# A nanobody against the helical face of FliJ

A helical surface poses an awkward chemical problem for a binder. Its backbone hydrogen bonds are largely satisfied within the helices, so recognition depends mostly on side chains. On the flagellar protein FliJ from Jeongeupia, the site considered here mixes aromatic and aliphatic groups with charged ones. A binder has to cover the nonpolar surface while leaving polar groups either a partner or access to water.

Target sequence: MAKFRFEFLLEMAQEARERAVAAMSEAQAAEQGARDRLAQIRHYADEYRQRLTRSAQAGITVVQFRDYQLFLGKLDDATKQQAAEVARLAGETEAALARFAECEKKLKAYEALKTRHASQQSKLELAREQKLLDEFNSRRR

Starting nanobody (VHH) sequence: DVQLQESGGGLVQAGGSLRLSCAASGSISRFGFMGWWRQAPGKEREFVARIFLFLGTELADSVKGRFTISIDSAENTLALQMNRLKPEDTAVYYCFAFRDAGYWGQGTQVTVSS

Backbone model:
Amino acid sequence: MAKFRFEFLLEMAQEARERAVAAMSEAQAAEQGARDRLAQIRHYADEYRQRLTRSAQAGITVVQFRDYQLFLGKLDDATKQQAAEVARLAGETEAALARFAECEKKLKAYEALKTRHASQQSKLELAREQKLLDEFNSRRR
Amino acid sequence: DVQLQESGGGLVQAGGSLRLSCAASGSISRFGFMGWWRQAPGKEREFVARIFLFLGTELADSVKGRFTISIDSAENTLALQMNRLKPEDTAVYYCFAFRDAGYWGQGTQVTVSS
């Protein structure tokens, strides 16, 4: 009972670390999803640039050129917006990693205190038992 | 060639609703964008709505809040849900799809009576 406060703090640190792991996992998943979407947009942009080049070589009408430029423009805008979103999410991932590292460090510190406390209590109990045995044996005489 | 076929047109009273569909030969995921244009008698063809593959939609100001454009991937169709129809919405509605060129459907008549 003398160390109830440390046990409560250890439980809080364990819970904080678990929440940090979940937040880190969610941030990493969101970042990866955003990167996959960016790659998809870039793929379509490359494909339509190639189609425009081939169409221009075969003879392209003003209407066809306009439609290509419309869609390529939308893809360029989407690329910029998605790249910014990836950067934002990467920042959130780095923040979540830093938070987790802080929680892990605190948990390890409390675990070390608990281990030291348990070791000291074992030593005190063994010493107490030896003293009682010494007192018992000395009286039988 | 791309083939587009519209359906769902007809006669409806003002305030009513219609749903237009456009079936495309092959997967609609192969198009950069698809949309709907309309042409009333004596007028030029005008933009109604379009959807860019995974990038979003655009609607003409005259139909915002009343029309919704969507893609049904399972049915491989482009749809236009038209609500609160007005007599001025009367026109032939054309499906359009862009891939390597623009492709048009044959059109479907929508008539809104007062």

Residues are numbered sequentially along each chain, without an antibody numbering scheme. All structures and outcomes here are computed, and none has been confirmed by experiment.

In the starting model, the binder's CDR1 backbone hydrogen-bonds to target Tyr48. CDR2 lies across target Ile41, Tyr44, Leu70, Phe71, Lys74 and Leu75, while CDR3 meets Tyr48, Arg51, Asp67 and Tyr68. Each design is made from, and compared with, the best one so far, called the current lead.

## CDR1 and target Tyr48

The binder bearing F31Y is predicted to perform like the current lead, so the starting design stays. Binder Phe31 only grazes target Tyr48, and tyrosine does the same. The added hydroxyl appears to find nothing useful to do.

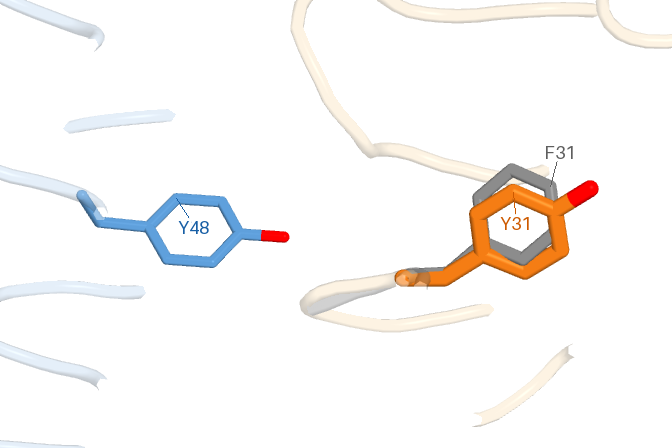
F31Y beside target Tyr48, with the old side chain in gray, the new one in orange and the target in blue. In every panel, a dashed line is a polar contact in that particular model; the description keeps to bonds found in a majority of the models.

Predicted affinity following R30H and G32P turns out far lower. In the lead, binder Arg30 and Gly32 both hydrogen-bond to target Tyr48 through their backbones, whereas the mutant cannot be placed reliably on the target. Proline restricts the backbone and lacks an amide hydrogen, which could disrupt this arrangement, but the effects of the two mutations cannot be separated.

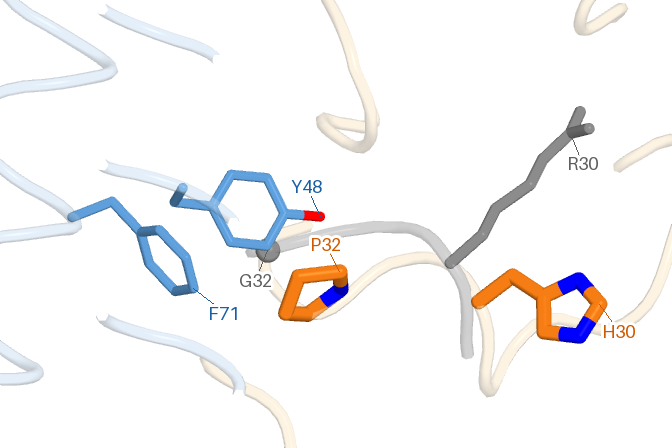
R30H and G32P with target Tyr48 and Phe71.

With G32Q, the binder is expected to bind much less tightly. No dependable pose remains in which to look for the backbone bond to target Tyr48. Here the loss belongs to binder position 32 alone. Glutamine may need room that is not there, or the loop may require backbone angles that glycine adopts more easily.

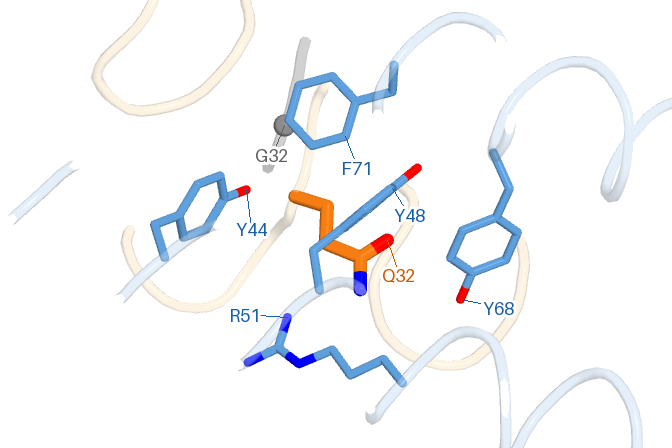
G32Q among target Tyr44, Tyr48, Arg51, Tyr68 and Phe71.

It seems from the prediction that G32F, when placed in the current lead, is highly unfavorable to binding. A phenyl ring might in principle suit an aromatic neighbor such as target Tyr48, yet the binding mode becomes uncertain. Since polar and nonpolar replacements fare alike, size or loop geometry is a likelier cause than polarity.

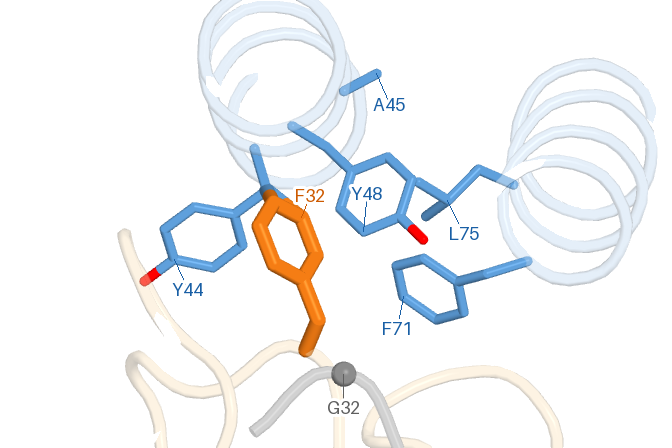
G32F with target Tyr44, Ala45, Tyr48, Phe71 and Leu75.

## CDR3, CDR2 and their neighbors along the helices

Assuming the binder acquires F98M, the complex is predicted to be much less stable. Binder Phe98 rests against target Tyr48, Asp67 and Tyr68, and the methionine design has no well-defined placement. Methionine is also hydrophobic, so the broad, rigid shape of the ring is probably what matters between these tyrosines.

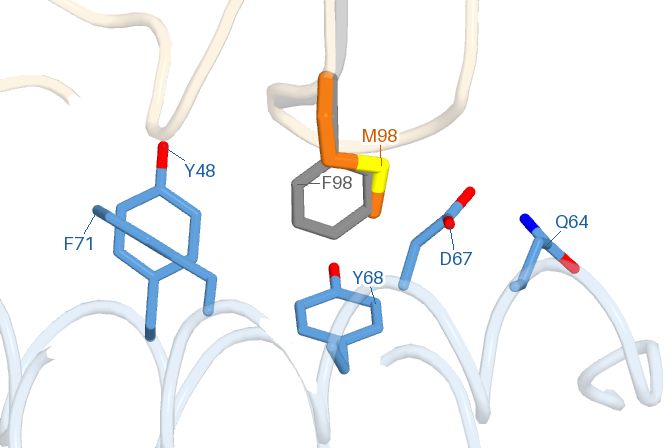
F98M laid onto the earlier design's pose, with target Tyr48, Asp67 and Tyr68.

The affinity prediction for F54L with A101E is an improvement over the current lead, and both mutations are carried forward. Binder Phe54 lies against target Ile41 and Tyr44. Leu54 keeps Tyr44, exchanges Ile41 for Gln40 and adds a backbone hydrogen bond to target Arg37, perhaps because a smaller side chain lets the loop settle differently. Binder Glu101 makes fuller contact with target Gln64, which the shorter alanine hardly reaches. Either mutation, or both, could account for the gain.

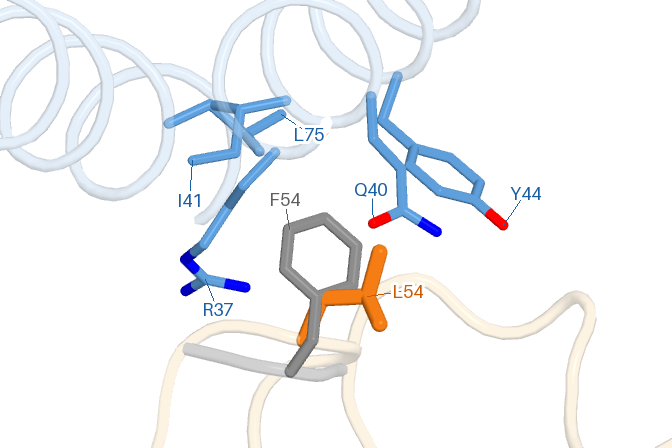
F54L with target Arg37, Gln40, Ile41 and Tyr44.

The binder bearing R50I and R99H is predicted to underperform the current lead by a wide margin. In the lead, binder Arg50 only brushes target Leu70, while binder Arg99 lies against target Arg51 despite their shared positive charge. Removing that repulsion might be expected to help, but the mutant has no trustworthy pose. The contacts do not explain the loss or show which mutation causes it.

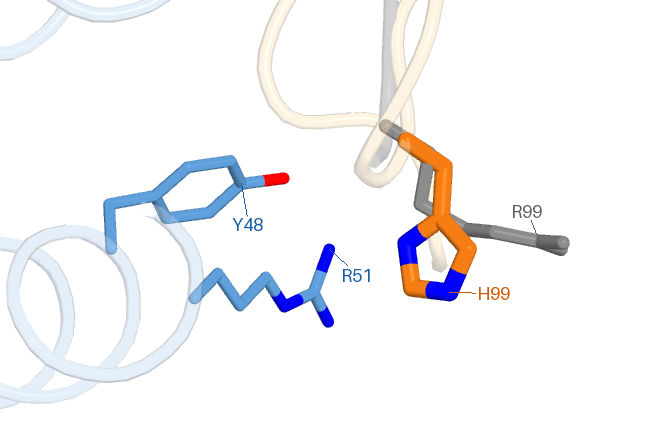
R99H laid onto the earlier design's pose, with target Tyr48 and Arg51.

Computed affinity following G32L and R99W turns out far lower. Bulky groups replace both the binder glycine that bonds to target Tyr48 and the binder arginine beside target Arg51, and the docking becomes unreliable. The earlier results at position 32 make leucine a plausible cause, leaving the effect of tryptophan unknown.

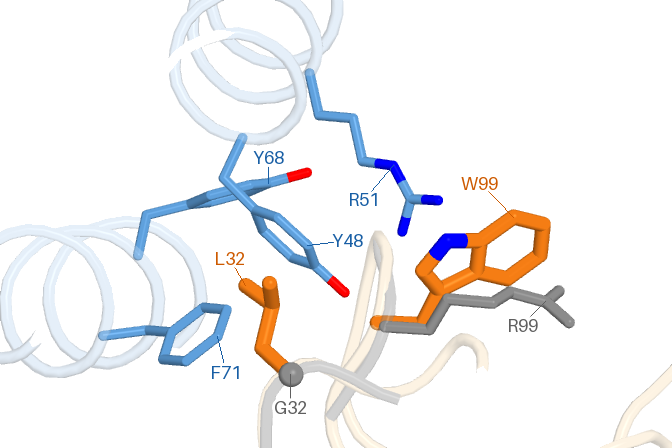
G32L and R99W laid onto the earlier design's pose, with target Tyr48, Arg51, Tyr68 and Phe71.

With L55V, the binder is expected to bind more tightly, and this design becomes the current lead. Binder Leu55 touches target Phe71, Lys74 and Leu75. Valine gives up Phe71 and keeps the others, while neighboring binder Leu54 gains contact with target Ile41. The shorter, branched side chain may let the loop as a whole fit better, so a mutation is worth judging by its neighbors' contacts as well as its own.

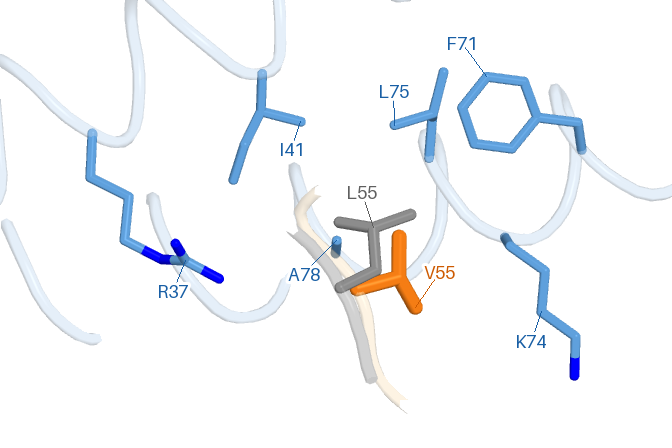
L55V with target Ile41, Phe71, Lys74 and Leu75.

In the model, F52Y and L54P together seem highly unfavorable to binding, and the binder's position is left unresolved. In the lead, binder Phe52 covers target Leu70, Phe71 and Lys74, while binder Leu54 contacts target Gln40, Ile41 and Tyr44 and bonds through its backbone to Arg37. A hydroxyl could be costly to bury at position 52, and proline could distort the loop at 54. Neither explanation is tested alone.

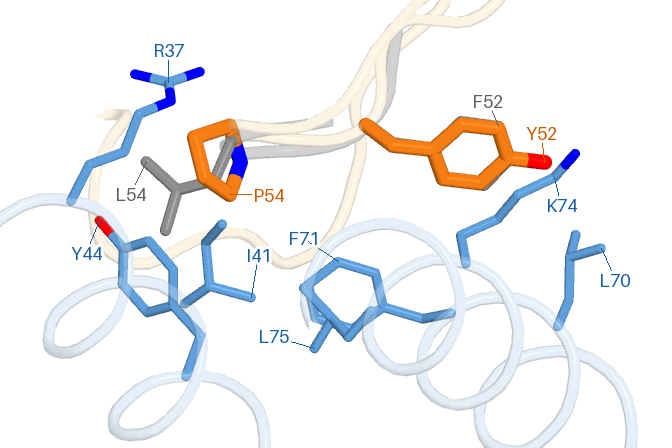
F52Y and L54P with target Arg37, Ile41, Tyr44, Leu70, Phe71 and Lys74.

Assuming the binder acquires R99I, the modelled complex is about as stable as before, and the lead keeps Arg99. Isoleucine rests against target Arg51 without bringing a like charge near it. That repulsion therefore seems to cost little, or its removal is offset by another loss. The result also suggests that losing binder Arg99 is not enough to explain the declines in the earlier paired designs.

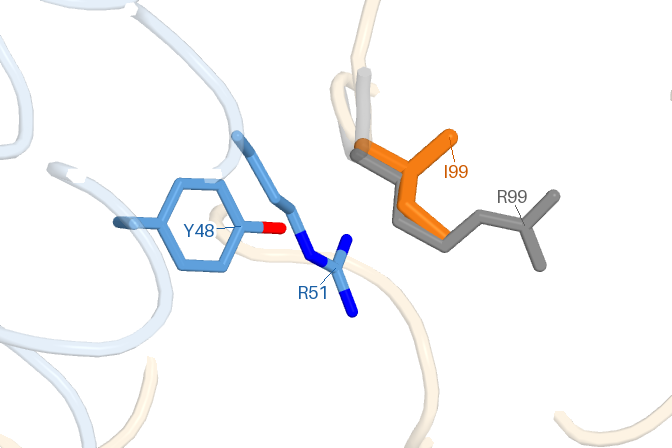
R99I beside target Tyr48 and Arg51.

The affinity prediction for L54R is a decline from the current lead. Binder Arg54 touches and hydrogen-bonds to target Tyr44, but loses leucine's contacts with Gln40 and Ile41 and the backbone bond to Arg37. Elsewhere, binder Phe31 gains a backbone bond to target Tyr44, while binder Leu53 and Phe98 lose their packing against target Tyr44 and Tyr48, respectively. The new hydrogen bonds apparently do not repay these losses, and a positive charge near target Arg37 may add to the cost.

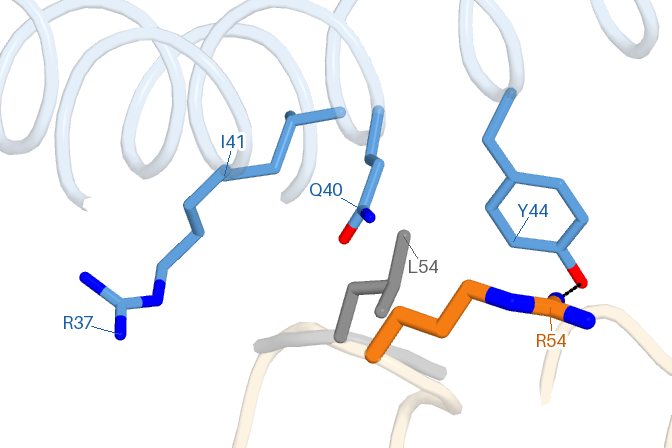
L54R with target Arg37, Gln40, Ile41 and Tyr44.

## Around target Tyr48, Asp67 and Tyr44

The binder bearing R30K and F98T is predicted to fall far short of the current lead, with no credible bound arrangement. Lysine preserves the charge of binder Arg30, which bonds to target Tyr48 through its backbone. Threonine removes the ring that lies against target Tyr48, Asp67 and Tyr68. Given the F98M result, F98T is the likelier cause, although this design does not isolate it.

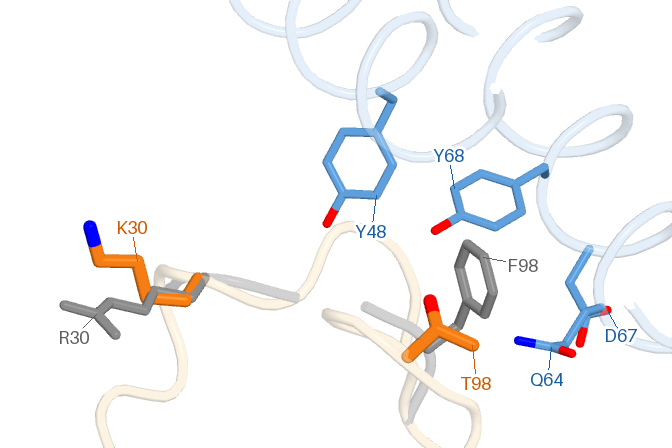
R30K and F98T laid onto the earlier design's pose, with target Tyr48, Gln64, Asp67 and Tyr68.

Modelled affinity following G32W turns out far lower. The largest side chain replaces the glycine whose backbone meets target Tyr48, and the prediction no longer settles on a pose. The mutations adopted in CDR2 and CDR3 have apparently not made room for bulk here.

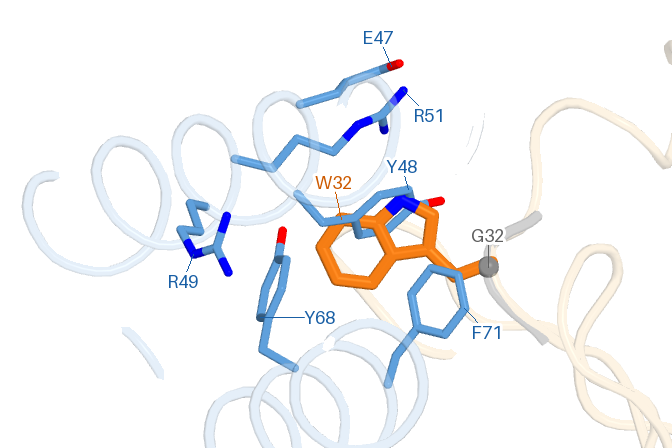
G32W laid onto the earlier design's pose, with target Tyr48, Arg51, Tyr68 and Phe71.

With R50K and F96P, the binder is expected to bind much less tightly. Binder Arg50 and Phe96 make only glancing contact with target Leu70 and Asp67, respectively, so direct contacts do not explain why the placement becomes doubtful. Proline at the base of CDR3 might disturb the support for binder Phe98. Arg50 might also have a structural role, since both designs that replace it fare poorly, but each carries a second mutation.

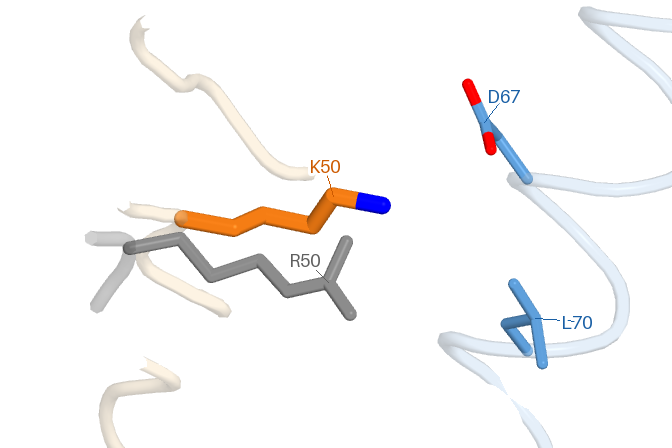
R50K with target Asp67 and Leu70.

It seems that G32N, when modelled in the current lead, is strongly unfavorable to binding. The lead's pose, with its bond from binder Gly32 to target Tyr48, gives way to an uncertain one. Asparagine is fairly small and often tolerates backbone angles typical of glycine, so the result suggests a tight limit on space or conformation.

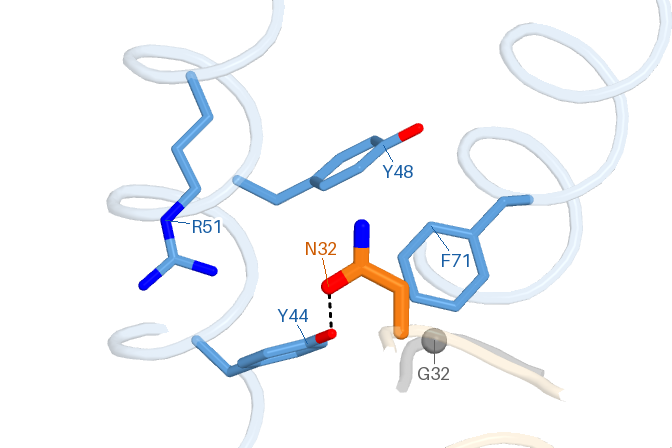
G32N with target Tyr44, Tyr48, Arg51 and Phe71.

Assuming the binder acquires L53R, the complex is predicted to be more stable, and the mutation is kept. Binder Leu53 contacts target Tyr44 and Phe71, whereas arginine retains only Tyr44. Binder Val55 gains contact with target Ala78, but binder Arg30 loses its backbone bond to target Tyr48, and binder Leu54 loses target Ile41. Arginine can lie along an aromatic ring while keeping its charge hydrated, which may help, though this mixed exchange of contacts does not clearly explain the gain.

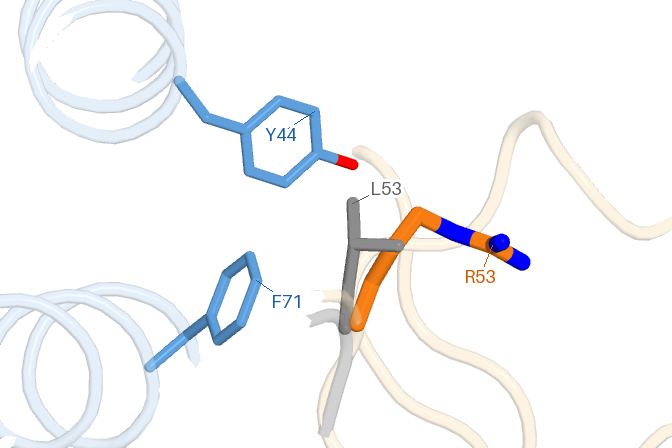
L53R with target Tyr44 and Phe71.

## The interface as a whole

The best design carries L53R, F54L, L55V and A101E. It is predicted to bind far better than the starting nanobody, with moderate confidence in the modelled interface.

Final sequence: DVQLQESGGGLVQAGGSLRLSCAASGSISRFGFMGWWRQAPGKEREFVARIFRLVGTELADSVKGRFTISIDSAENTLALQMNRLKPEDTAVYYCFAFRDEGYWGQGTQVTVSS

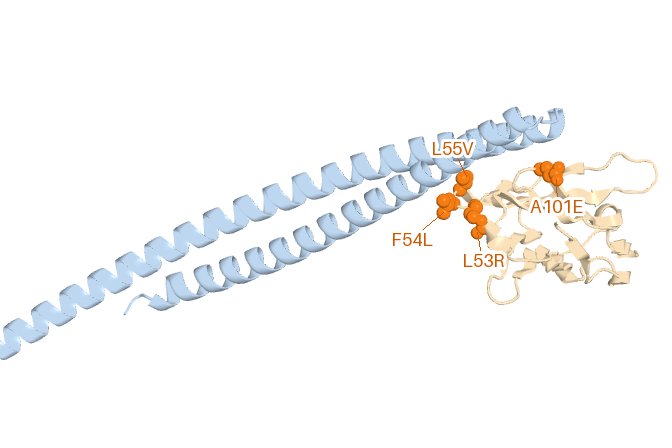
The final complex, with the target in pale blue, the binder in pale orange and the side chains that differ from the start as orange spheres.

The predictions favor keeping glycine at binder position 32, with its backbone bonded to target Tyr48, and phenylalanine at 98, against target Asp67 and Tyr68. Every replacement tried alone at either position brings a large predicted loss. Binder Phe33 and Phe52 cover the patch around target Leu70 and Phe71, and binder Glu58 forms a salt bridge with target Lys74. These look worth preserving, although none is tested in isolation.

The favored CDR2 has arginine at 53 against target Tyr44, leucine at 54 beside target Arg37, Gln40 and Tyr44, and a compact valine at 55 against target Lys74, Leu75 and Ala78. In CDR3, the backbones of Arg99 and Asp100 bond to target Tyr48 and Gln64, respectively. Binder Glu101 also meets that glutamine, though A101E is supported only jointly with F54L. Tyrosine at binder position 31 and isoleucine at 99 are tolerated without predicted benefit.

The predictions argue against adding a side chain at binder position 32, removing the ring at 98 or placing arginine at 54. They also disfavor the designs that put proline into the loops or replace binder Arg50, although that evidence comes only from paired mutations.